# Point mutations in a nanobody designed against Malacoplasma iowae nicotinamidase

The starting design is a 120-residue nanobody (VHH) that lies across helices and loops of nicotinamidase from Malacoplasma iowae, using all three CDRs and part of its framework.

Target sequence: MSENKVNKFYKENSALIVVDMQNDFYVGGSLEVNGIQNILKPLKILIEKAILENVKIIFTKDNHPSNHISFSKWPKHCIKSTFGSLIIDDLNQYKKDLIVHKGEEKDIENYSCFFNGNDFSELKYFLENNKINNLYFCGVAGEYCVKFSALDAKKFNFNVFLIKNAICCIDKTFDLNLIDKEIKVI

Starting nanobody: QVQLQESGGGLVQPGGSLRLSCAASGFTVSDYDMSWVRQAPGEGREWVSSILKSRGLTFYAKSVKGRFTIARDNVKNTLYLLMDSLKSDDTAVYYCAKFDPKSRSLLVSWGQGTQVTVSS

Computed backbone of the complex, before any changes:
């Protein structure tokens, strides 16, 4: 009598990357992504599946100085050592295998979580040390930090998955499928 | 070469209106995120408003929301800032900015600025 196959959500050698789920992007924040509350439940389900499947869980954070160049384009947000820069309280209970900081140098915008200033962030080294080759992205914003992180991941030869129901875009008409033909939207 | 030329500033009484223009050359305004930033004497630069390249979604600083409108005219290749109900606190040099984001850096191009003075 054969057993029913148990379907895992994550492929082998995977990481879940939770992008910029911070107070300043959340409801009431200085740069609120409209509708972000709607991805919270799907995002918690993804993290809980990652825990069950022993998948690495990585959080990324904008962590800006008070005079960051991005404040010429956006309201002041995610200033280091402020409430606005903290990961939202609803996600604090979860184990985080790595927290990646970006956007810490005054004159450099880091949408991609693979960089901090002009240098690589800790992310690429961590992924290589753990022999990870499948990356699952969720979080905000779909057309900014998520998109640019996914494109860099593809450039570095990772297999890239975007979890549509756990990604929130500033522009609600933005189509994640148009980012890259080899990046999978699931 | 990318060039941005602001105009339309001047002296106006409190409660008055102005329209600032930013004529662009070397690029198409609808292809880039763009913003207005101002600098009062002795102050740092203060973000005023942005318009995104996608559907032209707009954002405003709390101090100007409801009074200022950012817009673009793709035929004239020009960014505008329509300023109503002007206050003395709006006195500043106004700059337009073009943003060309890359994975490792954000390239910002600035204009020369136009002076707005609000006084009775």

Residues are numbered sequentially along each chain, without an antibody numbering scheme. The nanobody's Asp33, Ser35, Ser50 and Phe99, together with framework residues Val37, Trp47 and Trp110, surround the target segment from Ser72 to Pro75. CDR2 covers target Trp74 and the loop bearing Ile170, Asp171 and Thr173, while CDR3 reaches target Ile69, Glu109, Tyr111 and Phe115. All structures and binding effects described here are computed and would need to be confirmed by experiment.

## 1. S54R

S54R in CDR2 is predicted to impair binding severely. Ser54 hydrogen-bonds to target Asp171, whereas the arginine variant cannot be placed reliably on the target, so its contacts offer no explanation. The starting design stands.

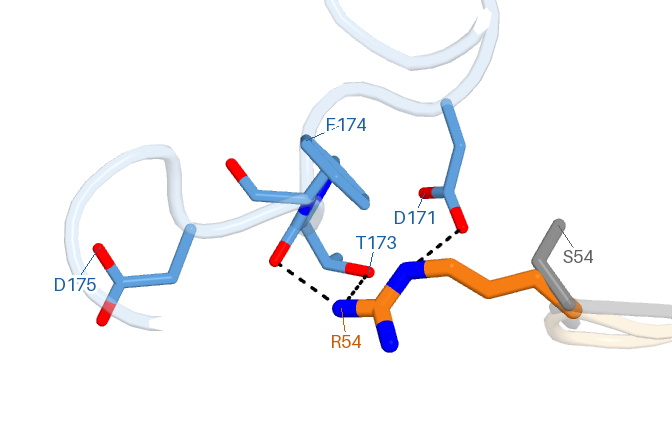
S54R near target Asp171, Thr173 and Phe174, with the old side chain in gray, the new one in orange and target residues in blue. These views use one predicted model apiece and draw its polar contacts as dashes; only those that persist from model to model count as bonds in the text.

## 2. L106F

Predicted affinity is essentially unchanged by L106F in CDR3. Leu106 rests against target Glu109, and the larger phenylalanine also reaches target Ile69 and Ser70. The broader contact brings no evident benefit, and leucine stays.

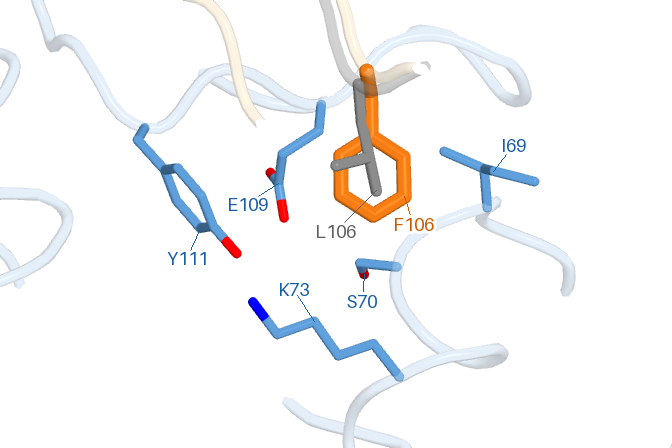
L106F with target Ile69, Ser70 and Glu109.

## 3. D33S

The CDR1 mutation D33S is predicted to destabilize the complex. Asp33 forms a salt bridge with target Lys73 and a hydrogen bond with target Tyr144. The serine variant docks differently, with Ser33 hydrogen-bonding to target Asp119, which suggests that the carboxylate helps set the nanobody's orientation. Asp33 is retained.

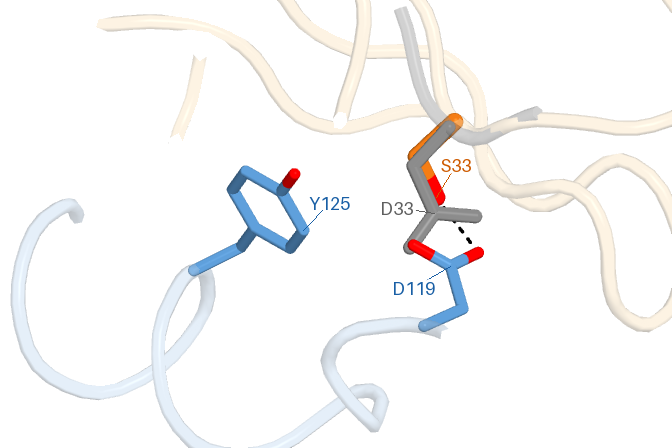
D33S near target Asp119 and Tyr125, with the previous nanobody superimposed on the new pose.

## 4. L57F

L57F in CDR2 has little effect on predicted binding. Leu57 touches target Ile170 and Asp171, while phenylalanine keeps only Asp171. The nanobody's Leu52 picks up the Ile170 contact, perhaps compensating for the loss. The mutation is not carried forward.

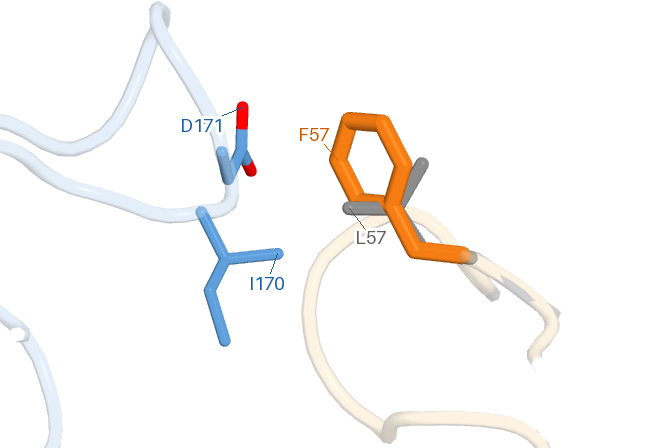
L57F beside target Ile170 and Asp171.

## 5. F99Y

With F99Y in CDR3, predicted affinity is much lower. Phe99 lies against target Ser72 and Lys73 in the heart of the interface, and the tyrosine variant has no dependable binding mode. The added hydroxyl may lack room or a hydrogen-bonding partner there. Phenylalanine is kept.

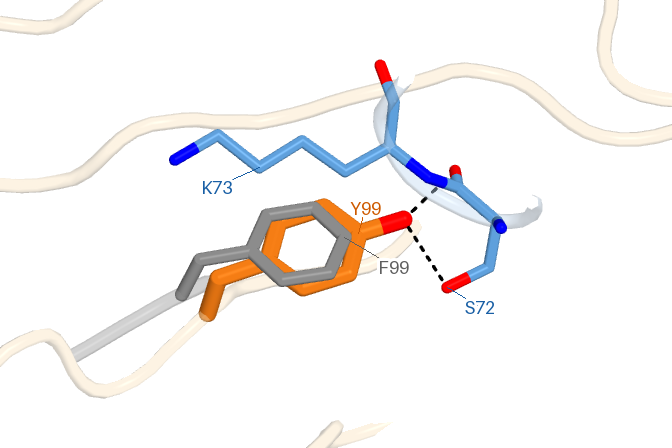
F99Y next to target Ser72 and Lys73.

## 6. S103E

S103E in CDR3 leaves the predicted stability of the complex about the same. Ser103 only grazes the target, whereas glutamate forms a salt bridge with target Lys155. It also approaches the negatively charged target Asp152, and nanobody Pro101 loses contact with target Tyr111. These effects plausibly cancel, and serine remains.

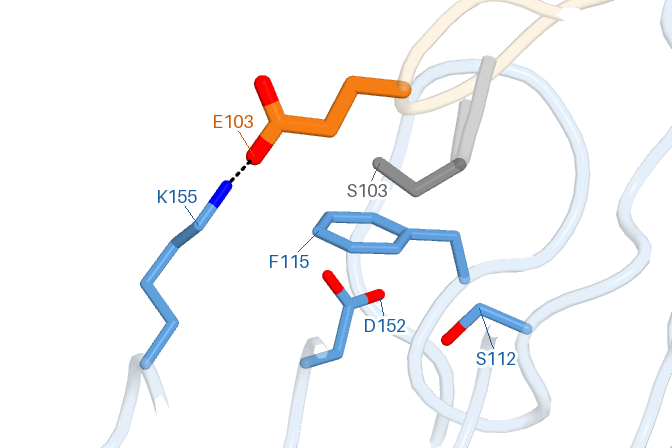
S103E among target Ser112, Phe115, Asp152 and Lys155.

## 7. K102S

K102S in CDR3 is predicted to improve binding. Neither side chain makes much contact: lysine brushes target Glu109, and serine skims target Tyr111 and Phe148. Nanobody Arg104 no longer sits close to target Lys155, but that repulsion also disappears in steps 2 and 4 without benefit, so the contacts leave the gain unexplained. This variant becomes the best design so far.

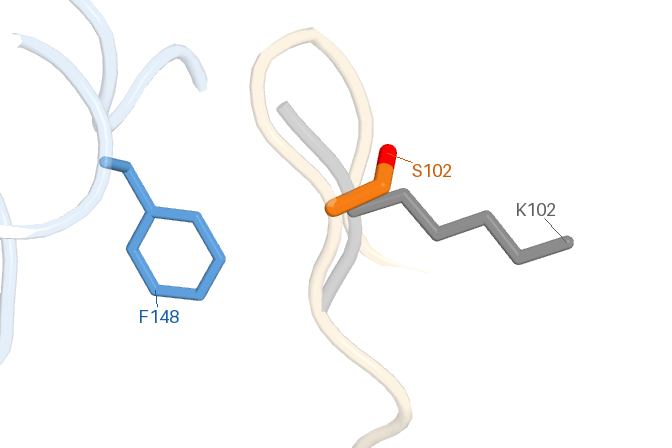
K102S near target Phe148.

## 8. L57I

Predicted affinity is higher when L57I is added to the K102S design. Isoleucine meets target Ile170 and Asp171 just as leucine does, and the gain comes despite a lost hydrogen bond between nanobody Ser103 and target Asp152. The two side chains are isomers, so branching closer to the backbone may give a better fit or a steadier CDR2. L57I is carried forward with K102S.

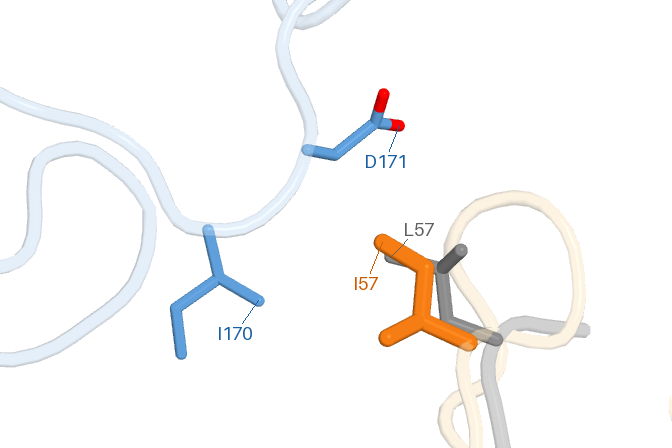
L57I alongside target Ile170 and Asp171.

## 9. D33Q

D33Q is predicted to destabilize the complex markedly. Glutamine can form hydrogen bonds but cannot replace the salt bridge from Asp33 to target Lys73, and no well-defined complex emerges. Together with D33S, this points to a need for negative charge, although side-chain length may also matter. The mutation is dropped.

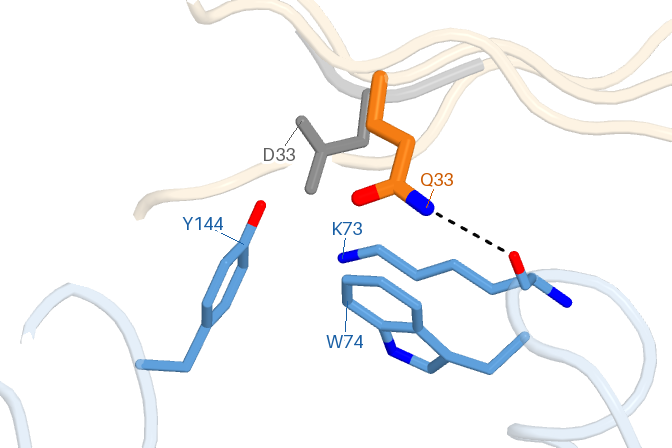
D33Q with target Lys73, Trp74 and Tyr144.

## 10. I57R

Predicted affinity is far lower with I57R. Arginine leaves target Ile170 and Asp171 and hydrogen-bonds to target Asn34 and the backbone of target Glu32. Farther away, nanobody Val37 and Val108 lose their packing, and nanobody Trp47 loses its hydrogen bond to the backbone of target Lys73. The long, charged side chain appears to unsettle the wider interface, and Ile57 stays.

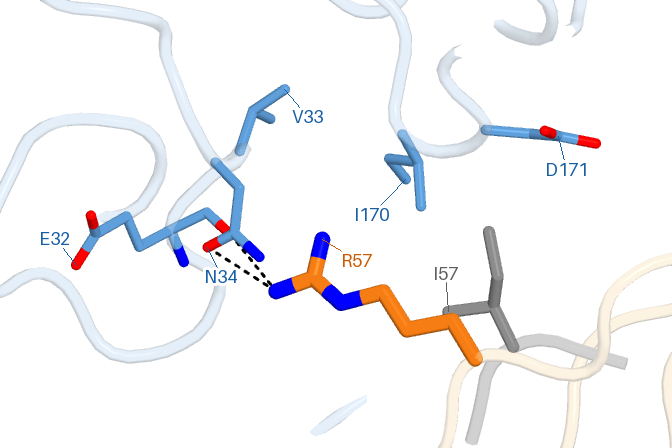
I57R with target Glu32, Asn34, Ile170 and Asp171.

## 11. R55Y

R55Y in CDR2 is predicted to impair binding greatly. Arg55 lies along target Asp171 and Thr173 and forms a salt bridge with the aspartate, while tyrosine retains only the Thr173 contact. Loss of the charge pair is the likely cause. Arginine is retained.

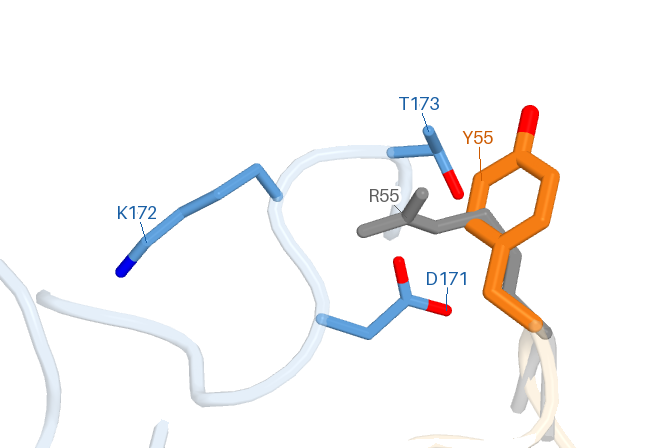
R55Y beside target Asp171, Lys172 and Thr173.

## 12. I57F

For I57F, predicted affinity is lower than that of the best design so far. Both side chains contact target Ile170 and Asp171, so the difference probably lies in their shape. The result agrees with steps 4 and 8, where phenylalanine matches leucine and isoleucine surpasses it. Isoleucine is kept.

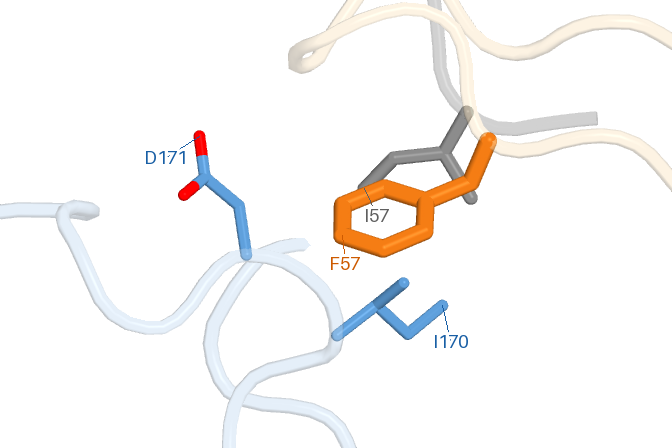
I57F next to target Ile170 and Asp171.

## 13. S35G

S35G in CDR1 is predicted to be roughly neutral for binding. Glycine gives up the hydrogen bond from Ser35 to the backbone of target Ser72 and makes no lasting contact of its own. Either that bond contributes little, or a regained one between nanobody Ser103 and target Asp152 offsets it. The mutation is not adopted.

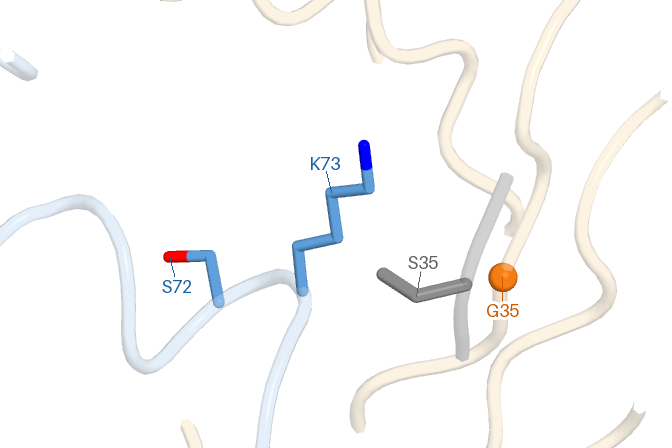
S35G near target Ser72 and Lys73.

## 14. L52D

The CDR2 mutation L52D is predicted to destabilize the complex severely. Leu52 covers target Trp74 and Ile170, and with aspartate the nanobody's placement becomes uncertain. Stripping water from a carboxylate to set it against this nonpolar patch is probably costly. Leucine remains.

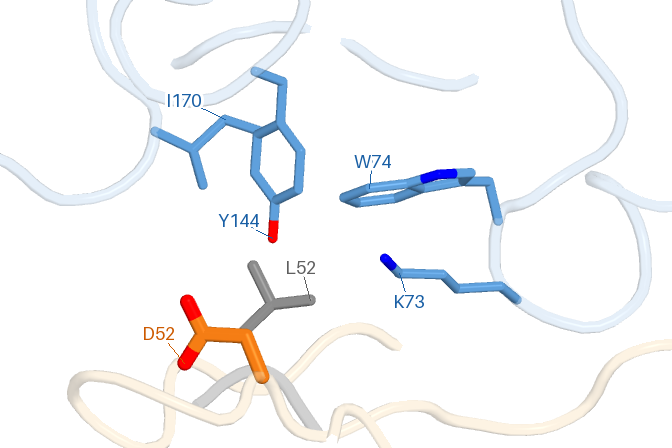
L52D among target Lys73, Trp74, Tyr144 and Ile170.

## 15. S103V

S103V is predicted to impair binding. The backbone of Ser103 hydrogen-bonds to that of target Ser112. Valine trades this bond for contact with target Phe148, and nanobody Pro101 parts from target Tyr111. Since the larger glutamate is tolerated in step 6, albeit in an earlier background, valine's branching may matter more than its size. Serine stays.

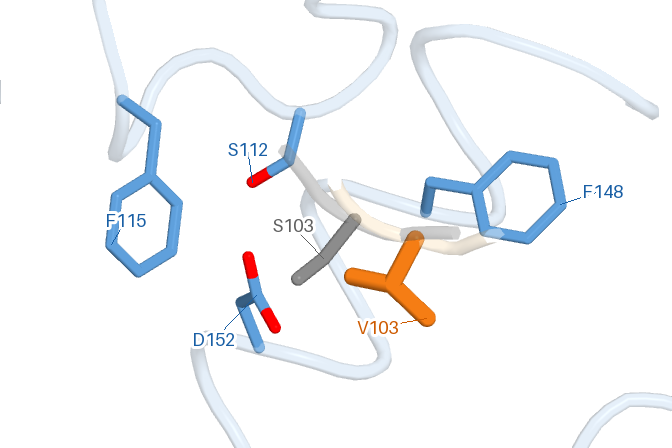
S103V with target Ser112, Phe115, Phe148 and Asp152.

## 16. P101E

P101E in CDR3 is predicted to stabilize the complex. Pro101 leans on target Tyr111 and Phe148. Glutamate keeps the Tyr111 contact, hydrogen-bonds to that tyrosine and forms a salt bridge with target Lys73, while nanobody Ser103 takes over the contact with Phe148. The gain plausibly comes from these polar interactions, which give the lysine another acidic partner besides nanobody Asp33. P101E joins K102S and L57I in the best design so far.

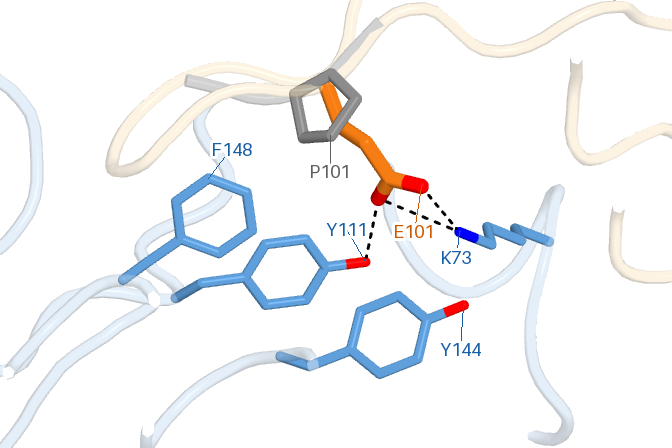
P101E among target Lys73, Tyr111, Tyr144 and Phe148.

## 17. S54R

Made in the design carrying L57I, P101E and K102S, S54R leaves predicted affinity about level. Arginine forfeits the serine's hydrogen bond to target Asp171 and finds no stable partner. The contrast with step 1 suggests that the effect depends on background, with the revised interface perhaps better able to absorb the loss. The mutation is not kept.

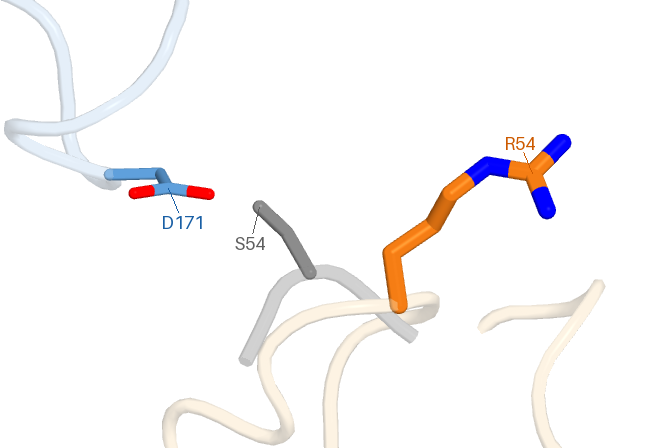
S54R beside target Asp171.

## 18. S54Y

Predicted affinity is higher with S54Y. Where serine reaches only target Asp171, tyrosine nestles among target Glu143, Tyr144, Asp171 and Phe174 and hydrogen-bonds to target Lys147. The ring appears to fill a partly aromatic site that neither serine nor arginine occupies. Nanobody Leu52 also regains contact with target Ile170, and these gains seem to outweigh the approach of nanobody Lys53 to the like-charged Lys147. The mutation is kept.

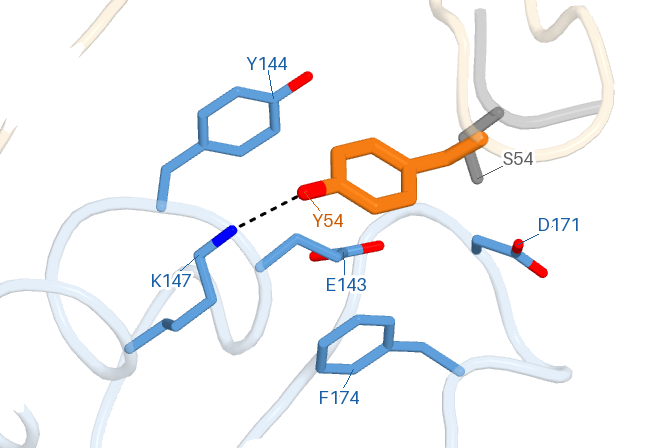
S54Y among target Glu143, Tyr144, Lys147, Asp171 and Phe174.

## The best design and what the target favors

The best design of the series combines S54Y, L57I, P101E and K102S. Its predicted affinity is much higher than that of the starting design, and its interface is modelled with confidence.

Final nanobody: QVQLQESGGGLVQPGGSLRLSCAASGFTVSDYDMSWVRQAPGEGREWVSSILKYRGITFYAKSVKGRFTIARDNVKNTLYLLMDSLKSDDTAVYYCAKFDESSRSLLVSWGQGTQVTVSS

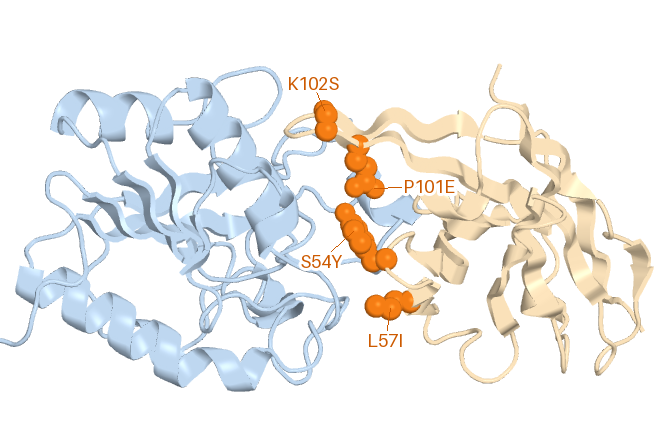
The final complex, with the target in pale blue, the nanobody in pale orange and the side chains changed by S54Y, L57I, P101E and K102S as orange spheres.

The predictions favor a binder organized around target Lys73, with acidic side chains at nanobody positions 33 and 101 to pair with its charge and phenylalanine at 99 alongside. Framework residues Val37, Trp47 and Trp110 enclose the same target segment, although no mutation tests them.

In CDR2, the preference is for leucine at 52 over target Trp74 and Ile170, isoleucine at 57 ahead of leucine or phenylalanine, and tyrosine at 54 to reach target Tyr144, Lys147 and Phe174. Arginine is favored over tyrosine at 55, beside target Asp171, though its salt bridge is absent from the final model. In CDR3, serine is preferred to lysine at 102 and to valine at 103, where the loop pairs with the target backbone. The substitutions tried at nanobody positions 35 and 106 make little predicted difference.

The predictions disfavor removing the charge at nanobody position 33 or 55, introducing one at the nonpolar positions 52 and 57, and adding a hydroxyl to the ring of Phe99.